Biochemist: What stands out at this site on the Paenibacillaceae acetyltransferase?

Structural biologist: A proline, the second of an adjacent pair, presenting its nonpolar ring from a loop near the C-terminal end. An 83-residue minibinder lies across this region. Structures and outcomes alike are computed rather than measured, so every binding verdict comes from assessing a predicted interface.

Biochemist: The target sequence is: MNPLIIIGAGGQGREVAQCVQDINRIQDTWKLIGYVDDNEDIHGMKLNDIPVLGSLKWLTKEAIRDVYVVCAIGSSFVRRSTLDRIERTGLAPRYATIIHPTSVIAEDADISEGAIVCAHTIVSTNVKLDKHVIINYGASIGHDSTLRTCVTILPGARISGHVLLESGCDIGSNAVVIPMNTIGENTIVGAGAVVTRSLPPFCTAVGVPAKPIKYHNIIHNSR

The starting binder is: DELMEFLESLSDEELERVRERQGREPDLEEIARLAKAHLEVIRRNGGDDDEDIENLRQFLFVQFGGNEDIVDRLMDFMKKALR

A model of the two together, with the target as the first chain:
């Protein structure tokens, strides 16, 4: 079994831990060592018998090179920032790809390292999931679509065919993206929204049809 | 590139006023990159949607701490690129 550490002990992290157990029931694949999380209040605790080992700084100080890691932080922005912190240390961990056994994934789909594909999802033909994409339970990704780095698809969202989701997008629960549209970098689509036209980067769009209602300042951060 | 040259031509006094309003220096390279991404969205949507053009203006307005003079000059430059 391959040693695994989960980055993030919040709800997404605990869902990934359950996903790992579901994978292992079919075939022993992962040895879940524990979580790392920057919330000091939970260090040393066990969450369903899985210990919280320490902070991200603990992980980088231990220089663990033969251990897989997966970043299970639901916020695309925080997940990207966390991964950038690891990159700056020069630590080159092996990133796990976690795919729930109940996912229906086309044979020709290209799923990159660090991706998390949750239960009851569909990934159709000629789809590309870039690094550290999260597809939450019940969501579907239509044919010929590309999800760039750190995109998050929240539960039940429907991404149609020929859609491009640029890096860092968050697609809200039960949102729909109609075919042939592009969602710009770091744009947030509200829950239940229906995207009928391409959306610009760094905004929050809501409604039916989805319209930008807020624009985000890009003032330098570690994105 | 011509957009980046325009942005680099902003005076120290203009940039200082932006910094005073928003607490940090604007990231001109990223603003240029993302402004171009806005143009691509406008083109994908047909190139003539007034709401898309207003979205670009609002994005720039946020990036420059609400400085209308800088944004007006940028919009004039960017609209020429849509032809």

How do they meet?

Structural biologist: The binder's third helix covers that proline, P201, and its neighbours, while the fourth runs along Y215 to I218. Charged binder residues pair with the target's E185, R197 and K211. Every residue we discuss numbered above 180 is the target's; the rest are the binder's. Each variant is compared with the baseline, the best design so far.

Biochemist: Does D27H+N55Y+V62Y+Q63S hurt binding?

Structural biologist: Yes, predicted binding falls sharply. Y55 and Y62 both find packing and hydrogen bonds, and position 27 still has no steady contact. But serine gives up Q63's hydrogen bonds to the backbone of H216 and I218, probably because it is too short. Q22 also loses its bond to N217, and F59 leaves F202. No single mutation can be blamed.

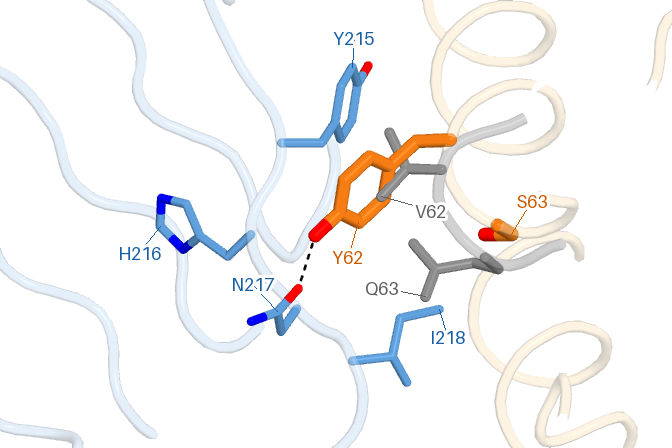
V62Y and Q63S beside target residues Y215 to I218, with old side chains gray, new ones orange and the target's residues blue. Each close-up shows one of several predicted models, with close polar atoms joined by dashes; the description keeps to bonds found in a majority of the models.

Biochemist: True or false: the E30D variant binds less tightly than the baseline.

Structural biologist: False; predicted binding is roughly equal. Either acid only grazes I218, so shortening the side chain seems to cost little. L34 gains contact with E185, and N55 with P212, but the baseline stays.

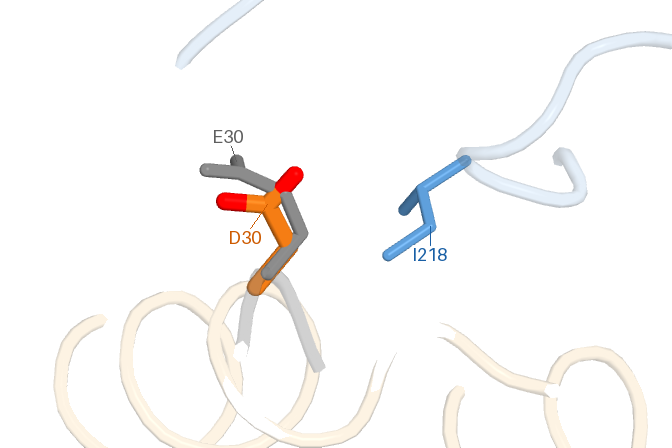
E30D near the target's I218.

Biochemist: True or false: R44S+E51V+N55W+Q63H makes a weaker binder.

Structural biologist: True, it is predicted to be much weaker. S44 trades a hydrogen bond to T182 for one to S198, and W55 spreads across P212 to Y215. However, V51 cannot keep the salt bridge to K211, W55 drops the hydrogen bond to Y215, and H63 loses the bonds to the target backbone. Broader packing apparently cannot replace those polar links.

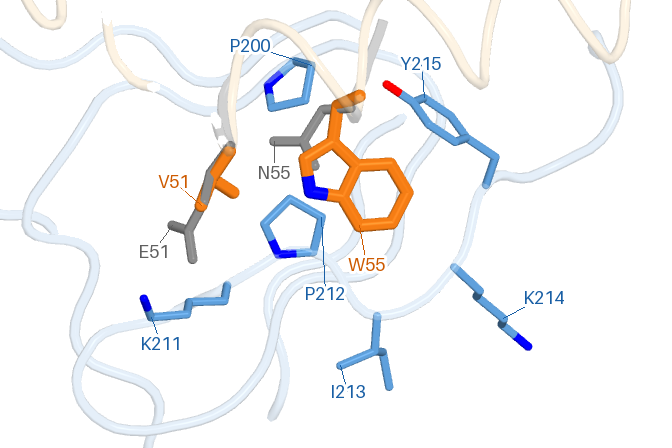
N55W and E51V with the target's P200 and K211 to Y215.

Biochemist: Can you tell me how binding shifts, if at all, with R24F+E30W+A37M+Q63Y?

Structural biologist: It shifts far downward in the prediction. The binder cannot be placed reliably, so the new contacts are unknown. Previously, A37 sat against P201 and Q63 bonded to the target backbone. Bulkier residues could disrupt either fit, but that is conjecture.

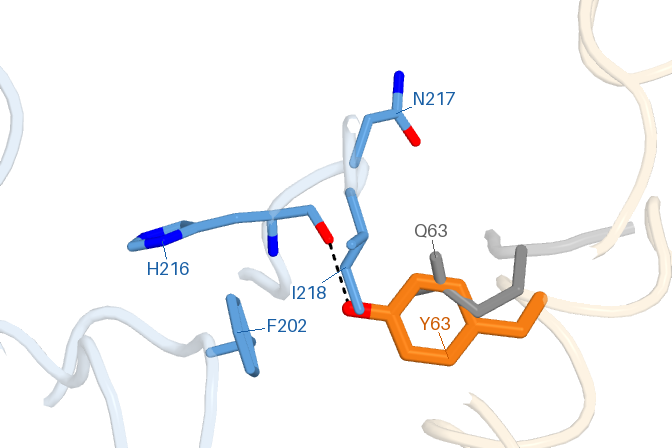
Q63Y with the target's F202, H216, N217 and I218.

Biochemist: Does A37V alone hurt binding?

Structural biologist: Yes, modelled binding is plainly worse. Valine still touches P201, and L34 gains E185, but F59 loses F202. I infer that alanine's methyl group already fills the space over the proline, and that anything larger nudges the binder out of position. Valine also suits a helix less well.

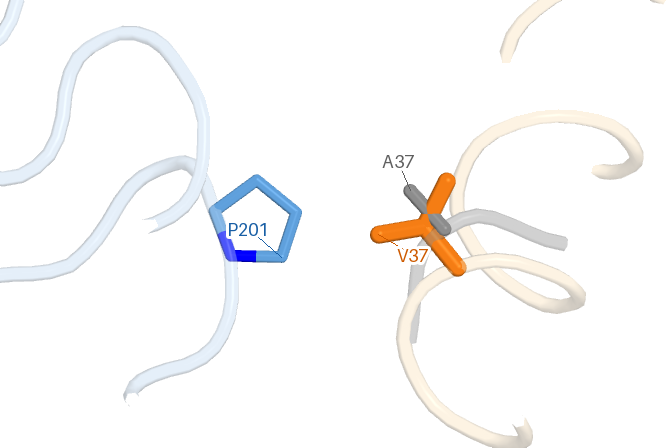
A37V against the target's P201.

Biochemist: True or false: the R44L variant binds less tightly than the baseline.

Structural biologist: False; it is predicted to bind more tightly, and becomes the baseline. Arginine contacted T182 and hydrogen-bonded to it. Leucine instead rests on S198, as N45 now does too. Removing a long, positive side chain near the target's R197 may help, though the contacts do not establish that.

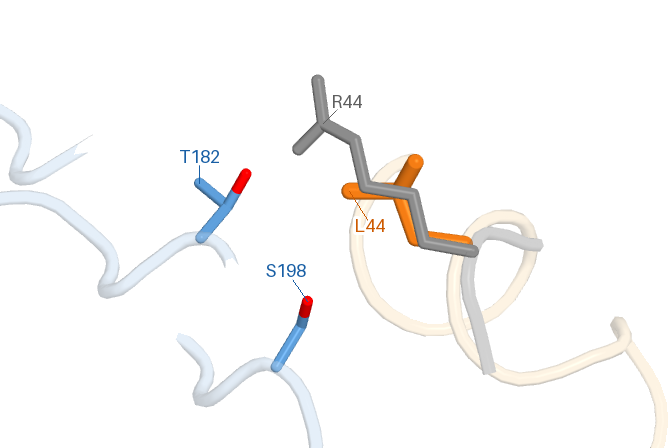
R44L with the target's T182 and S198.

Biochemist: True or false: R24E+H38Y+N45H makes a weaker binder.

Structural biologist: False, the prediction is for a stronger one, and all three mutations carry forward. Y38 keeps histidine's packing on P200 and P201, reaches Y215, and hydrogen-bonds to the backbone of P201. Aromatic rings pack well against proline, making this a plausible contributor. H45 gives up contact with S198 but hydrogen-bonds to R197, while E24 touches I219 as arginine did. V41 and L44 lose some packing, and the gain belongs to the set.

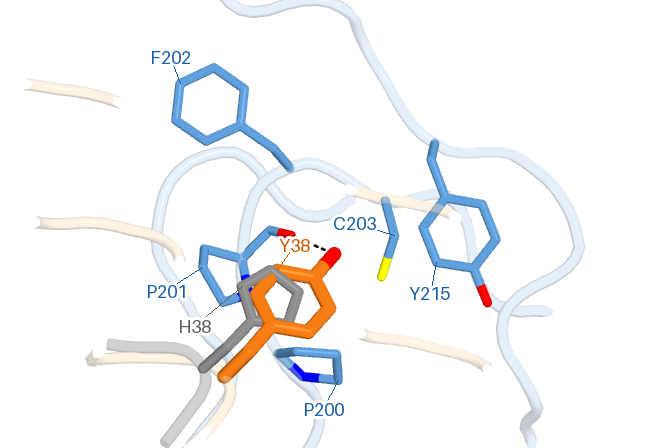
H38Y with the target's P200 to C203 and Y215.

Biochemist: How does binding shift, if at all, with R33Y+L34E+Q58I+F59L?

Structural biologist: It is predicted to drop steeply, with no trustworthy arrangement of the complex. R33 formed a salt bridge with E185, which tyrosine cannot do. L34 and F59 covered the nonpolar F202 and I218, while Q58 lay against Y215. Glutamate at 34 would put a charge on that greasy patch, close to the negative E185, which is one likely problem.

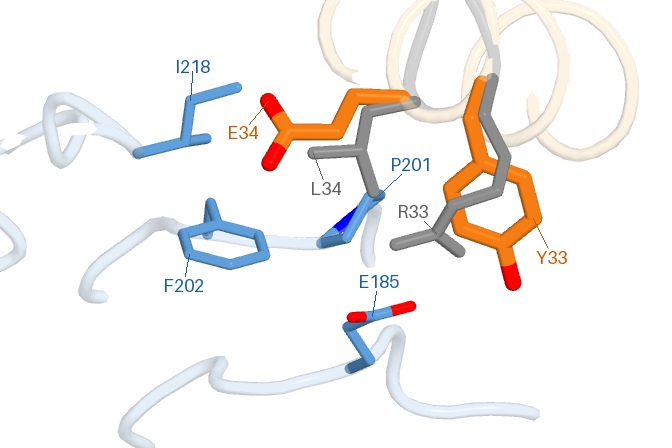
L34E and R33Y, laid onto the earlier design's pose, with the target's E185, P201, F202 and I218.

Biochemist: Does E24L+E25R+D27N hurt binding?

Structural biologist: No, predicted binding is essentially unchanged, so the baseline stays. L24 meets I219 as glutamate did, and positions 25 and 27 still only brush the target. Three negative charges disappear with little effect, suggesting that this binder loop is tolerant.

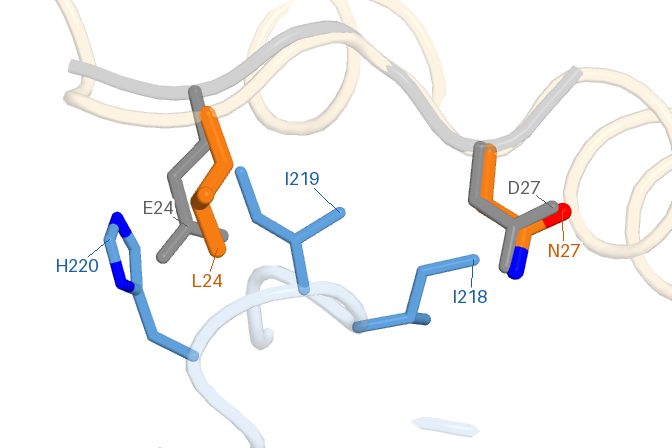
E24L and D27N near the target's I218, I219 and H220.

Biochemist: True or false: the E24R+A37F+V41Q+E51Q variant binds less tightly than the baseline.

Structural biologist: True, far less tightly in the model. R24 gains a hydrogen bond to the backbone of I219, and Q41 gains one to that of S198. Yet Q41 abandons P200, F37 puts a large ring against P201 where even valine was unfavourable, and neutral Q51 loses the salt bridge to K211. Those costs seem to outweigh the new bonds.

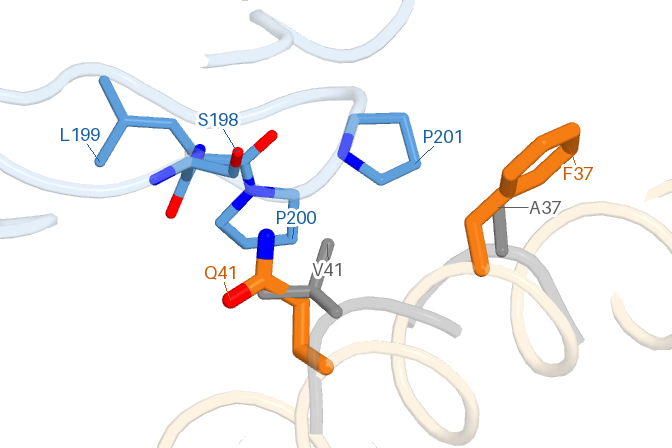
V41Q and A37F with the target's S198 to P201.

Biochemist: True or false: E25D+L34I+H45D+V62I makes a weaker binder.

Structural biologist: True, it comes out much weaker in the prediction. I34 retains the nonpolar patch but loses E185, I62 keeps N217 but loses Y215, and D25 remains peripheral. D45 replaces histidine's packing and hydrogen bond with a salt bridge to R197. That arginine already pairs with D49 and D52, so another acid may crowd negative charges together. These modest contact changes do not fully explain the drop.

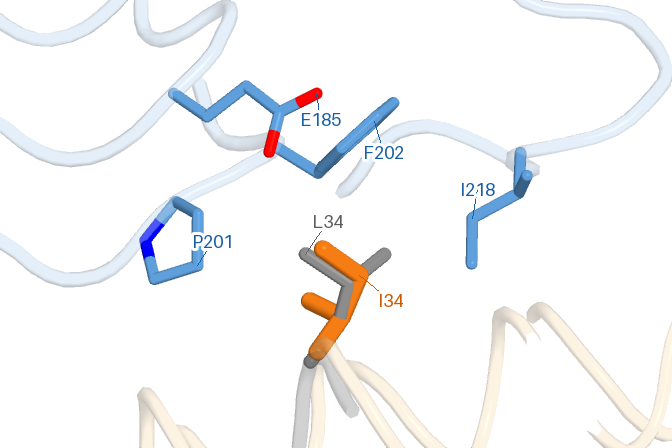
L34I with the target's E185, P201, F202 and I218.

Biochemist: What happens to binding with E25P+E30A+E40S+L44S?

Structural biologist: Predicted binding shifts upward, and this becomes the baseline. Before and after, positions 25, 30 and 44 hardly reach the target, and position 40 has no steady contact. Elsewhere, V41 regains L199 and H45 bonds to the backbone of S198. Proline might stiffen the loop, or smaller side chains might let the helix settle, but the direct contacts offer no explanation. Evidently position 44 can do without leucine.

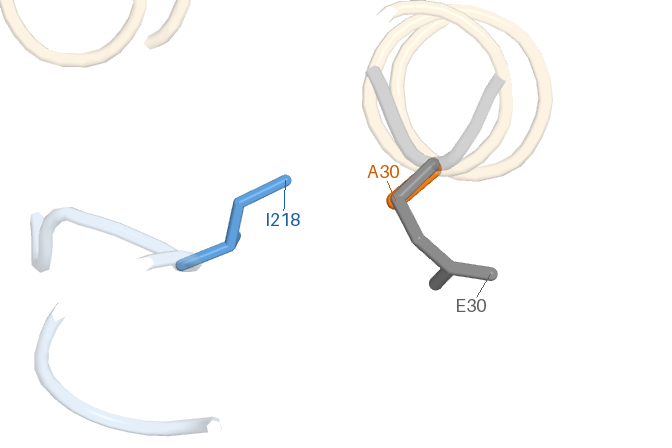
E30A near the target's I218.

Biochemist: Does I31R+L34F+E51N+Q58F hurt binding?

Structural biologist: Yes, it is predicted to hurt badly. R31 leans on I218, and both new phenylalanines keep their predecessors' partners. But N51 loses K211, Q22 loses its bond to N217, and Y38 comes away from P201, bonding to Y215 instead. The larger F34 may displace Y38, one helical turn away, although its effect is not isolated.

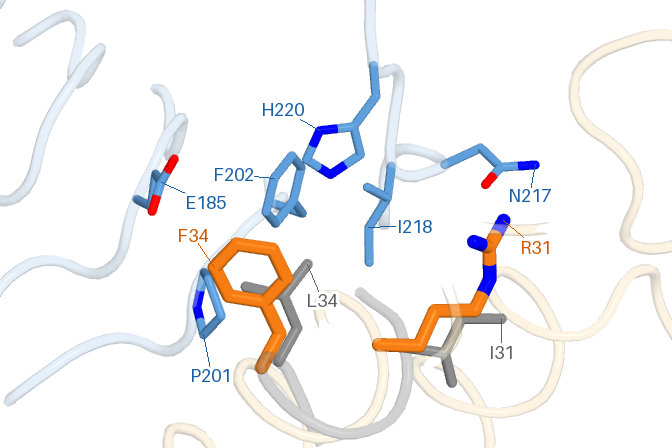
L34F and I31R with the target's E185, P201, F202, N217, I218 and H220.

Biochemist: True or false: the E24L+S44L+N55V variant binds less tightly than the baseline.

Structural biologist: True, computed binding is plainly weaker. L24 still meets I219, and L44 only skims S198, as serine did. V55 keeps the packing on P212 and Y215 but cannot supply asparagine's side-chain hydrogen bond, and F59 slips off F202. Since leucine was tolerated earlier at both 24 and 44, N55V is the likeliest cause.

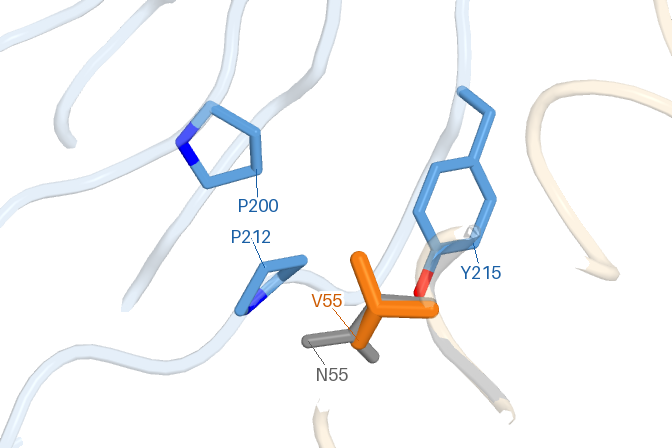
N55V with the target's P200, P212 and Y215.

Biochemist: True or false: E24D+Y38R+Q63M makes a weaker binder.

Structural biologist: True, predicted binding is far weaker, and the model finds no dependable way to seat the binder. Position 24 touched only I219. The likelier costs are removing Y38's ring from the proline pair and replacing Q63's amide with methionine, which cannot make the same hydrogen bonds.

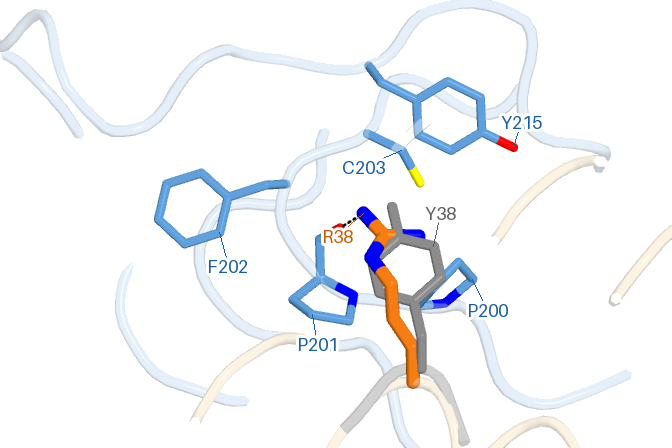
Y38R with the target's P200 to C203 and Y215.

Biochemist: How does binding shift, if at all, with Y38Q alone?

Structural biologist: It shifts plainly downward in the prediction. Glutamine still touches P200 and P201, but the hydrogen bond to the backbone of P201 disappears. F59 also loses F202, while V62 gains H216. This isolates a preference for tyrosine over glutamine, probably reflecting both its rigid ring and its hydroxyl group.

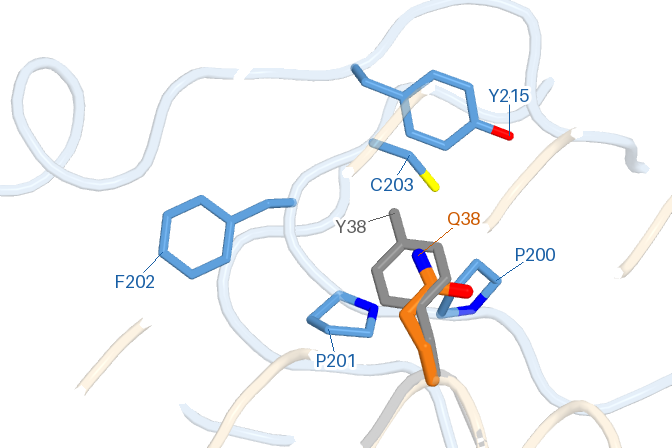
Y38Q with the target's P200 to C203 and Y215.

Biochemist: Does Q22N+A30M+Y38R+E51S hurt binding?

Structural biologist: Yes, modelled binding is much worse. M30 adds packing on F202 and I218, and R38 preserves tyrosine's contacts, including the backbone bond. However, the shorter N22 no longer bonds to N217, and S51 loses K211. N55, F59 and V62 each shed a contact too, suggesting that the fourth helix loosens.

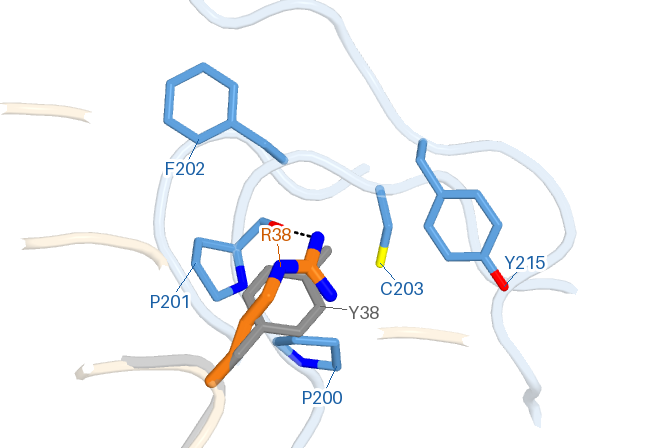
Y38R with the target's P200 to C203 and Y215.

Biochemist: Which design is best overall?

Structural biologist: The one carrying R24E+E25P+E30A+H38Y+E40S+R44S+N45H relative to the start. Its predicted binding is far better, and its interface is modelled with confidence.

Its sequence is: DELMEFLESLSDEELERVRERQGEPPDLEAIARLAKAYLSVIRSHGGDDDEDIENLRQFLFVQFGGNEDIVDRLMDFMKKALR

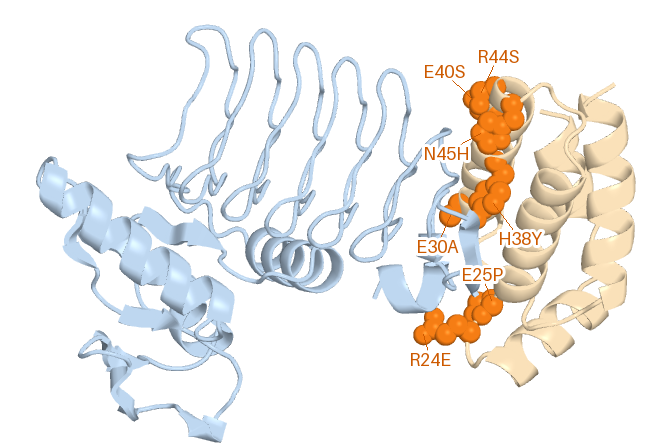
The final complex, with the target pale blue, the binder pale orange and side chains that differ from the start as orange spheres.

Biochemist: So what does this target want from a binder?

Structural biologist: The predictions favor a close nonpolar fit around the target's P200, P201 and F202. That means a small alanine at 37, a tyrosine at 38 that both packs and hydrogen-bonds, and L34, V41 and F59 around them. Every variant seen to lose the contact between F59 and F202 fares worse.

Around that patch, they favor polar partners with the right reach: Q63 for the backbone of H216 and I218, N55 for Y215, and Q22 for N217, with V62 alongside. For the charged target residues, they favor E51 opposite K211, R33 opposite E185, and D49, D52 and H45 around R197. Most of these preferences come from combined mutations, so they are less certain than those at 37 and 38.

The loop around 24 to 27 appears more forgiving, and position 44 does well with leucine or serine. The predictions argue against enlarging A37, replacing L34, removing the charge at 51, or trading the hydrogen bonds at 55 and 63 for extra bulk.